Target, a DUF4325 domain-containing protein from Cellulophaga lytica: MKNIDISLFLNNNNAISHSQGTTLYEEIKDLPIGTYKLSFINITRTTTSFLNASIGKLAVLNPSMINSFIFESNNPRIESKINSVLRNAKNYHSHDENIENALLAI

Starting minibinder, 87 residues: MSKSLELRVRVSHDEEGDLDKMIFLGPLAKLISYPFVEFISMKIEKMLKRRKKDSDATIEFKGKKIKVHIHMEPDGDDKIATITLYA

Co-folded model of the target and the binder:
């Protein structure tokens, strides 16, 4: 099992921006088959923008890959945001039926 | 003649004022894709940080520009955002 410390990866205790999230996504999207831990232990603050761009995007684009990750946090507020983002990724999909198509069709 | 669709989202924020959760409401909620969730969450987080009630944005979709207006009002401890899409 490989451990990815988010604060060390970002060189920052705050995981806030969409661009930081994209950077994490690009790092993890092509990892080989295995078990990984994403650790938020040293993260003081995170946002749904960061989480949507990283773990949320992975969950949508590669659902089987996201199941290879264990998320670690000792902060209930961060844990809640992680769970919310992953739940939304399950609830919302990326295929053709969407509100943009519905708008253009009327 | 312009076309528009409207949806509503319940927005919760944490003790620091950051976006915590979005729940899309009403019959159009089933048409929400994850790229749209990502786009809207970015706009709402920015609106919360800047204490803005209104925001305009544009989405490019299939070569067309879709205009998006977000209006946000307090609703108890949460906020309600009304999102209008125009083509």
């Amino acid at each position: 099992m490989k451990n990815i410390d988010i604060s060390l990866f970002l060189n920052n205790n705050n995981a806030i921006s969409h661009s930081q999230g994209t950077t994490l996504y690009e790092e993890i999207k092509d990892l080989p088959i295995g078990t990984y831990k994403l650790s938020f232990i040293n993260i003081t603050r995170t946002t749904t923008s960061f989480l949507n761009a990283s773990i949320g995007k992975l969950a949508v684009l590669n659902p089987s890959m996201i199941n290879s990750f264990i998320f670690e946090s000792n902060n209930p507020r961060i844990e809640s945001k992680i769970n919310s983002v992953l739940r939304n990724a399950k609830n919302y999909h990326s295929h053709d039926e969407n509100i943009e198509n519905a708008l253009l069709a009327i | 003649m312009s076309k528009s669709l409207e949806l509503r989202v319940r927005v919760s924020h944490d003790e620091e004022g950051d976006l915590d959760k979005m729940i899309f409401l009403g019959p159009l909620a089933k048409l929400i894709s994850y790229p749209f969730v990502e786009f809207i969450s970015m706009k709402i987080e920015k609106m919360l940080k800047r204490r803005k009630k209104d925001s305009d944005a544009t989405i490019e979709f299939k070569g067309k520009k879709i205009k998006v207006h977000i209006h946000m009002e307090p609703d108890g401890d949460d906020k309600i955002a009304t999102i209008t899409l125009y083509a």

The target site has a polar side, including H18, T48, S49, N52 and the basic R45, R77 and K81, and a more hydrophobic side, including Y92, I99, L103 and I106. All structures and outcomes here are computed predictions, not measurements. Each mutant carries substitutions in the binder and is compared with the parent sequence, the best design so far.

## Mutant 1

What does L5->Y/F36->N/K64->I/A87->M do?

Result: Predicted affinity falls sharply, and no reliable complex emerges. In the parent sequence, binder L5 (strand 1), F36 (helix 2), K64 (strand 4) and terminal A87 together cover target I99, A102, L103, L104 and I106. Added bulk or polarity may disrupt this hydrophobic fit.

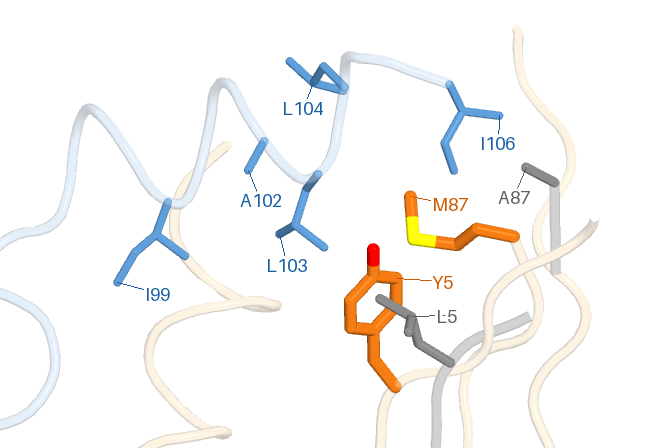
L5->Y/A87->M near target A102, L103 and I106, with old side chains gray, new ones orange and target residues blue. The close-ups each come from a single predicted structure, whose polar contacts are dashed; the text goes by what most predictions agree on, which may be fewer bonds.

## Mutant 2

How does L5->M/D14->E/D20->Q/F61->W fare?

Result: The calculation strongly disfavors it and cannot place the binder with confidence. Binder D14, in a loop, originally pairs with target K81, while F61 on strand 3 lies against target N98, E100, N101 and L104. Larger replacements may fit poorly, though none is tested alone.

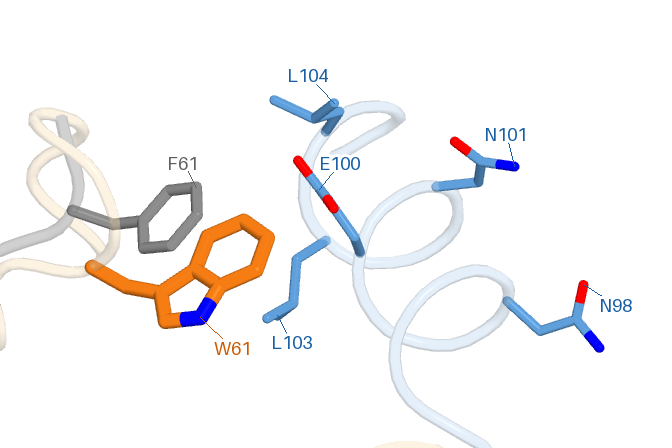
F61->W near target N98, E100, N101 and L104.

## Mutant 3

What follows from E45->Q in helix 2?

Result: Predicted affinity rises greatly, and this becomes the parent sequence. Glutamine gives up glutamate's hydrogen bonds to target T48 and S49 and rests against T47 and S49. Meanwhile, binder L19 gains a backbone-to-backbone hydrogen bond with target T48, and binder D18 meets target T47. Removing the charge may let the binder's acidic loop settle here, outweighing the lost bonds.

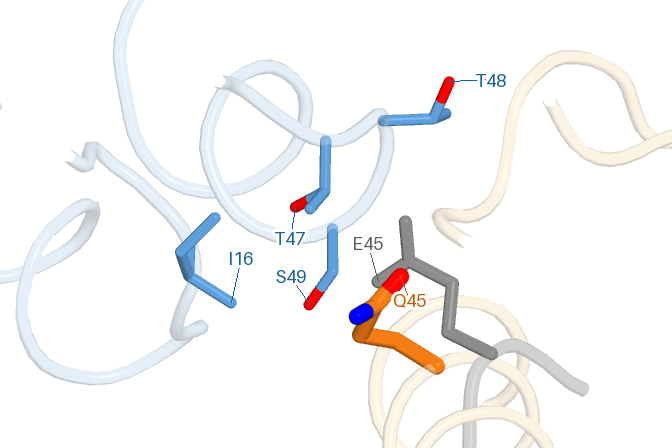
E45->Q beside target T47, T48 and S49.

## Mutant 4

What is the effect of E16->A/Y34->E, in a loop and helix 2?

Result: The mutant is predicted to bind far worse, with no dependable pose. In the parent sequence, binder E16 touches target R45, and binder Y34 contacts target N52, G56, K57, V60 and Y92. A charged side chain probably suits that partly hydrophobic surface poorly, although the alanine may also matter.

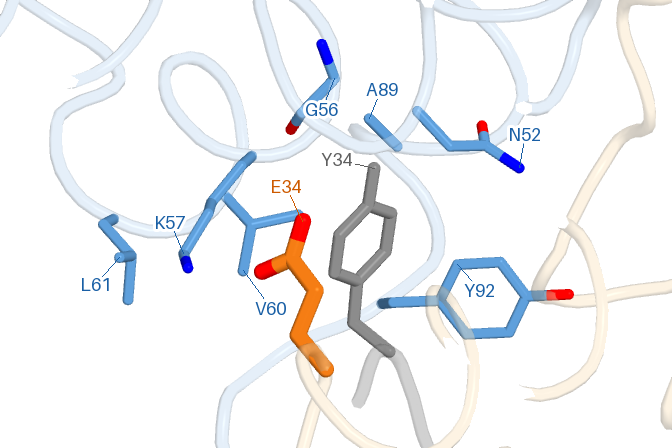
Y34->E overlaid on the parent's pose, near target N52, V60 and Y92.

## Mutant 5

How does E15->G, in a loop, compare?

Result: This single substitution is predicted to be highly deleterious, leaving the binder's placement uncertain. Glycine cannot form the salt bridge from binder E15 to target R77, and it may also loosen the loop.

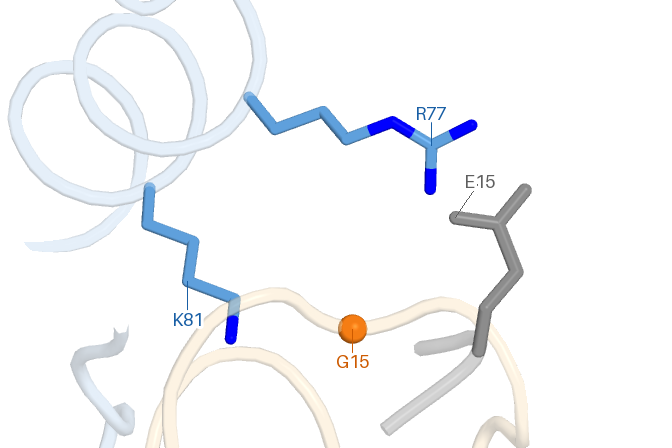
E15->G overlaid on the parent's pose, near target R77 and K81.

## Mutant 6

What does F61->Y do on strand 3?

Result: It is predicted to be neutral and is not kept. Tyrosine keeps the packing against target E100, N101 and L104 and adds hydrogen bonds to N98 and N101. These may simply replace bonds to water.

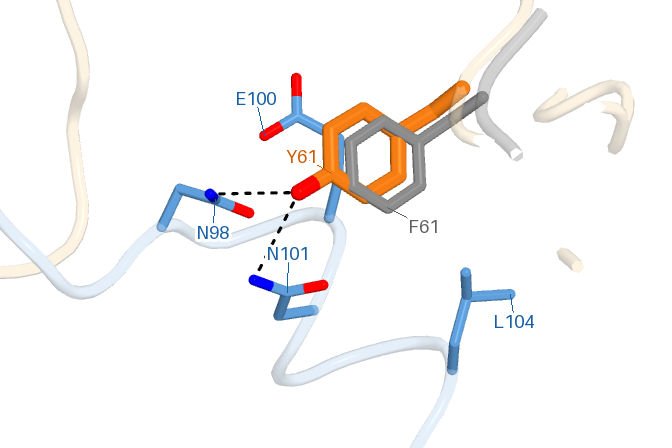
F61->Y among target N98, E100, N101 and L104.

## Mutant 7

What about D20->N/L31->I, in strand 2 and helix 1?

Result: The pair is predicted to weaken binding. Binder N20 keeps its contacts with target T48 and K81 but lacks the charge that probably suits this basic area. Binder I31 holds target I99 but loses N98. Either change could be responsible.

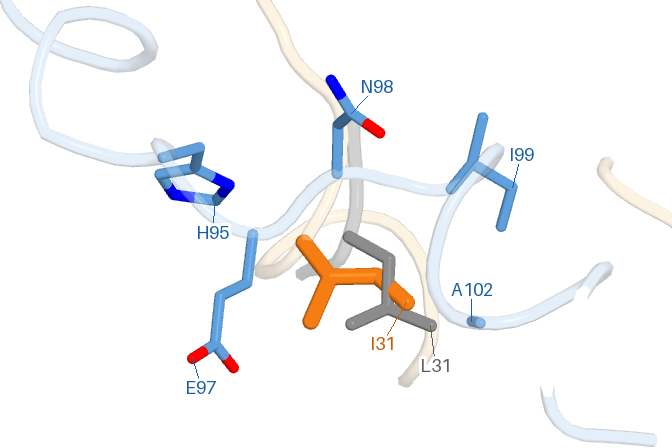
L31->I beside target N98 and I99.

## Mutant 8

How does E38->V/M42->D in helix 2 fare?

Result: Predicted affinity drops steeply, and no convincing pose remains. Both original residues touch target H18, with binder E38 hydrogen-bonding to it. Valine's side chain cannot make that bond, and aspartate lacks methionine's nonpolar reach, so the helix may lose an anchor.

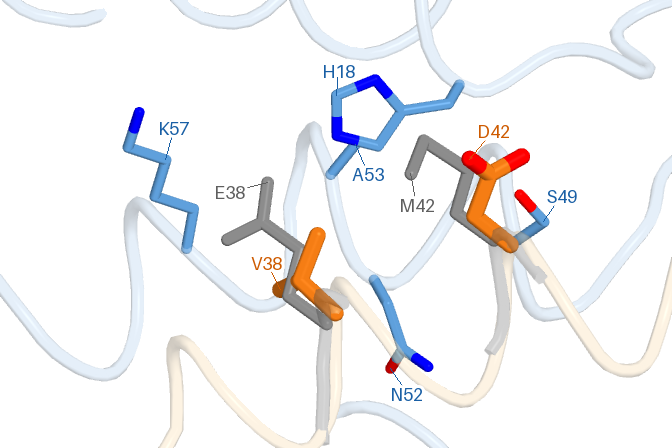
E38->V/M42->D near target H18 and A53.

## Mutant 9

What does D20->E/L31->Y do?

Result: It is predicted to bind better and becomes the parent sequence. Binder E20, one carbon longer than aspartate, keeps the contacts with target T48 and K81 and adds a salt bridge to R77. Binder Y31 retains target N98 and I99 and also reaches A102. Extra reach plausibly helps at either position.

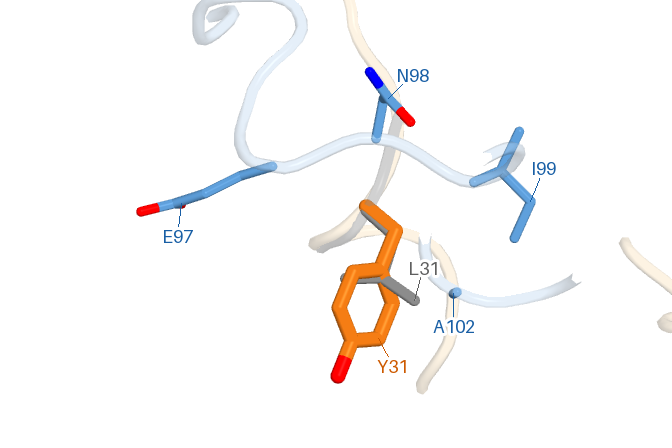
L31->Y beside target N98, I99 and A102.

## Mutant 10

What follows from L19->S/S41->V/I66->R/L85->P?

Result: The set is strongly disfavored by the calculation, which finds no trustworthy complex. Valine removes the hydroxyl of binder S41, a hydrogen-bond partner of target N52. Arginine puts charge where binder I66 meets target E100 and L103, and proline may distort binder strand 5 beside target I99. Their effects cannot be separated from that of shortening binder L19 beside target T48.

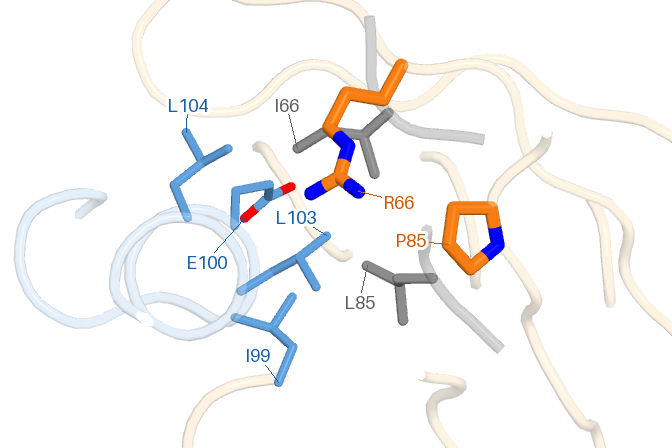
I66->R/L85->P overlaid on the parent's pose, near target I99, E100 and L103.

## Mutant 11

How does Y31->K in helix 1 compare?

Result: Predicted affinity is about unchanged, so the parent sequence stays. Lysine trades packing against target I99 and A102 for a salt bridge to E97, keeping the N98 contact and the backbone bond to I99. The gain and losses seem to balance.

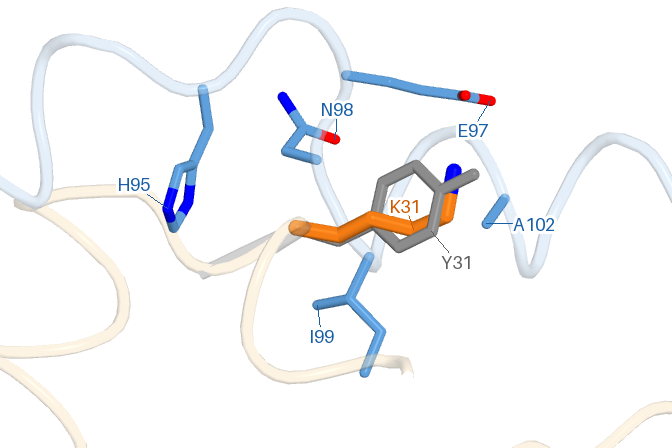
Y31->K near target E97, N98 and I99.

## Mutant 12

What is the effect of H13->K/E20->D/S33->Y/P35->V?

Result: It is predicted to weaken binding greatly. Shortening binder E20 loses the salt bridge to target R77, and binder loop position 33 moves from target N98 to S94 and H95. Binder positions 13 and 35 make no consistent target contact, so any effect of theirs is probably indirect.

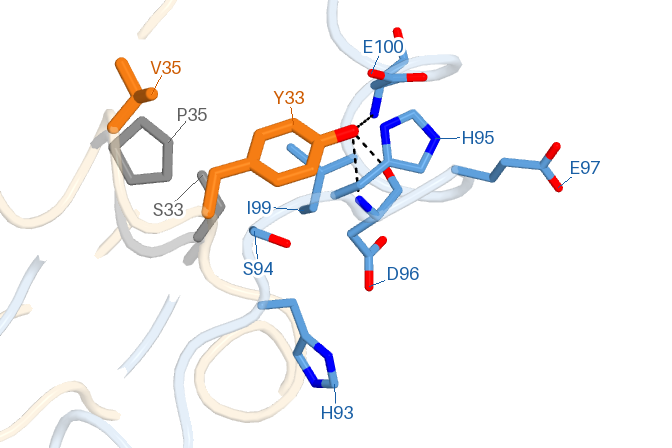
S33->Y/P35->V near target H93, S94 and H95.

## Mutant 13

How does E16->R/F36->D/M42->F/F61->L fare?

Result: Much worse binding is predicted. Binder R16 brings positive charge near target R45, binder D36 all but leaves target I99, and binder F42 loses target H18. Binder L61 retains only target E100. The backbone bond between binder L19 and target T48 also disappears, so several losses probably combine.

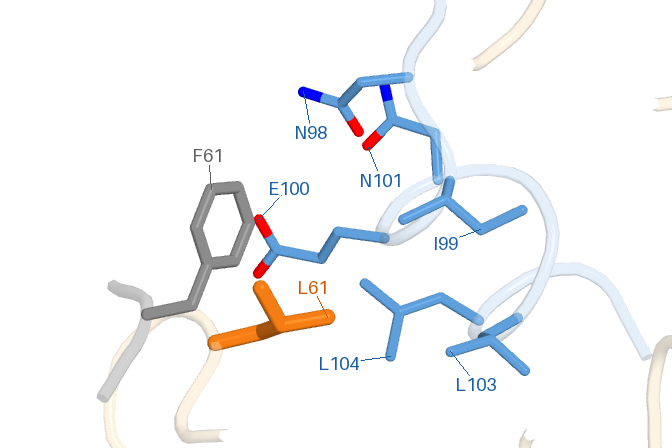
F61->L near target N98, E100 and L104.

## Mutant 14

What does E16->Y/Y31->K/Y34->I/F61->V do?

Result: It is favored by the calculation and becomes the parent sequence. Binder I34 gives up tyrosine's hydrogen bonds to target N52, sits against K57, V60 and S94, and pairs its backbone with H93. The backbones of binder K30 and I32 also bond to target H93, and that of binder M22 to target N88.

Binder Y16 still touches target R45, while binder K31 keeps only target N98 and binder V61 only target E100. The new backbone bonds may outweigh the lost contacts, but no single substitution can take the credit.

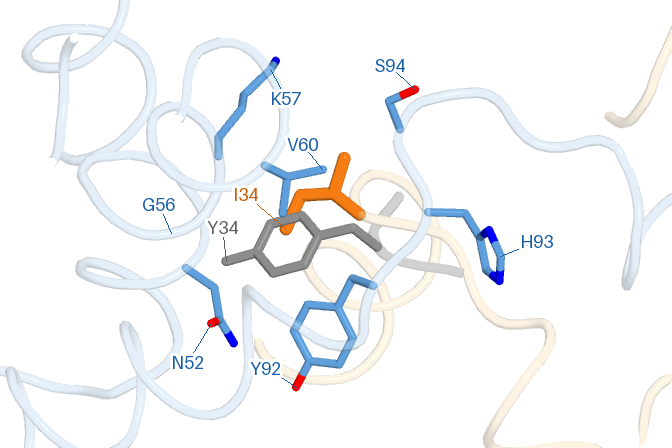
Y34->I among target K57, V60, H93 and S94.

## Mutant 15

What about E20->Y/S41->Q, in strand 2 and helix 2?

Result: Predicted affinity falls a long way, and the pose becomes unreliable. Tyrosine cannot reproduce the salt bridge from binder E20 to target R77. Glutamine may be too long for the space binder S41 occupies against target S49 and N52.

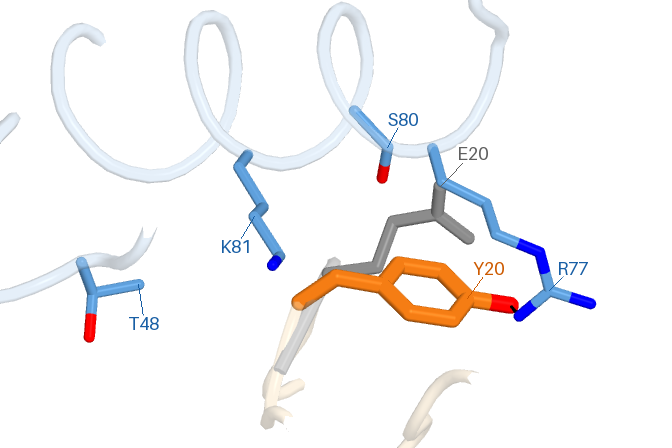
E20->Y near target T48, R77 and K81.

## Mutant 16

How does F24->K/K31->P/E38->K/I66->M compare?

Result: The combination is predicted to be severely deleterious, with no well-defined complex. In the parent sequence, binder E38 hydrogen-bonds to target H18 and forms a salt bridge with K57, so reversing its charge is a plausible cause. Proline could also disturb binder helix 1.

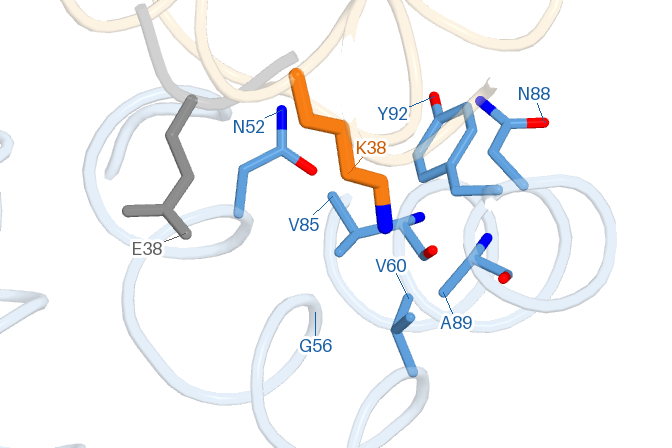
E38->K overlaid on the parent's pose, with target N52, V60 and Y92.

## Mutant 17

What follows from S4->D/L7->V/L19->I/F24->W?

Result: The mutant is predicted to bind far worse and cannot be placed reliably. Binder strand residues S4, L7 and F24 have little or no target contact beforehand, whereas binder L19 lies against target T48 and bonds to it. Isoleucine's branching near the backbone might disturb that pairing, but the contacts do not settle the cause.

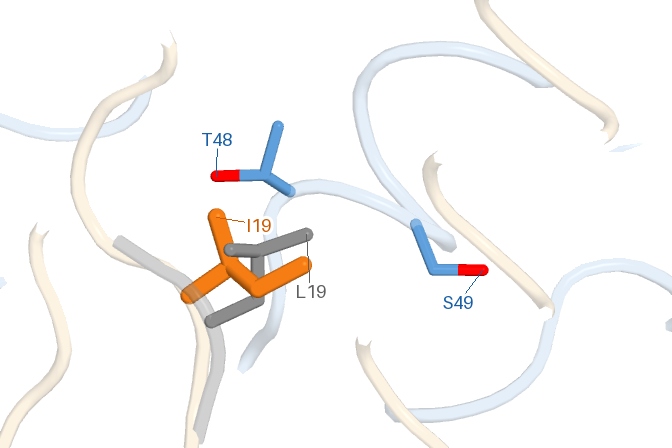
L19->I overlaid on the parent's pose, beside target T48 and S49.

## Mutant 18

What is the effect of E15->A/M22->E/V37->I/A87->T?

Result: A large loss of affinity is predicted, and the binding mode is uncertain. Alanine removes the salt bridge to target R77, as glycine does in mutant 5. Changes at binder M22, whose backbone bonds to target N88, and binder V37, against target N52 and Y92, may contribute.

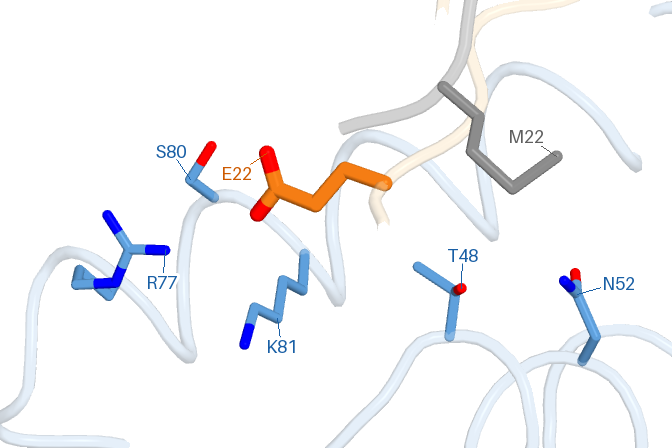
M22->E with target T48, N52, R77 and K81.

## The design and its target

The best design overall is mutant 14, which carries E16->Y/D20->E/L31->K/Y34->I/E45->Q/F61->V relative to the start and is predicted to bind far better.

Its sequence: MSKSLELRVRVSHDEYGDLEKMIFLGPLAKKISIPFVEFISMKIQKMLKRRKKDSDATIEVKGKKIKVHIHMEPDGDDKIATITLYA

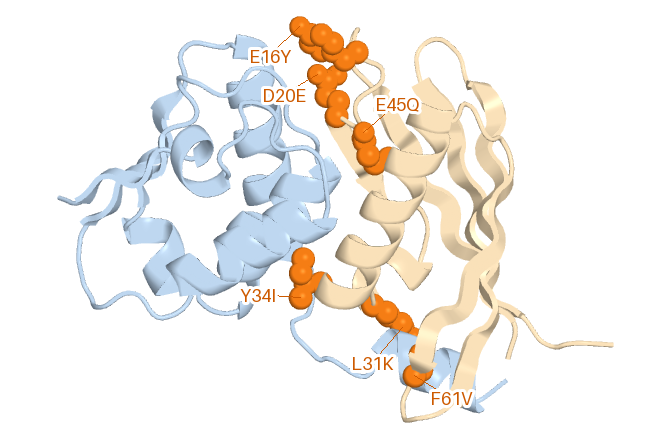
The final complex, with the target pale blue, the binder pale orange and side chains that differ from the start as orange spheres.

On the polar side, the predictions favor acidic binder residues at 14, 15, 18 and 20 facing target R45, R77 and K81, with the clearest evidence for binder E15. In helix 2 they favor neutral glutamine over glutamate at 45. The best design also keeps binder E38 against target H18 and K57, small polar S41 against target N52, and M42 against target H18.

Elsewhere, the favored design uses backbone hydrogen bonds to target T48, N88 and H93, and nonpolar binder residues at 5, 34, 36 and 66 to cover target V60, I99, L103 and I106. Binder positions 31 and 61 appear more tolerant. The predictions argue against removing binder E15 and, less certainly because those substitutions come in groups, against acids at 34, 36 or 42, positive charge at 16 or 38, larger residues at 41, and proline within helices or strands.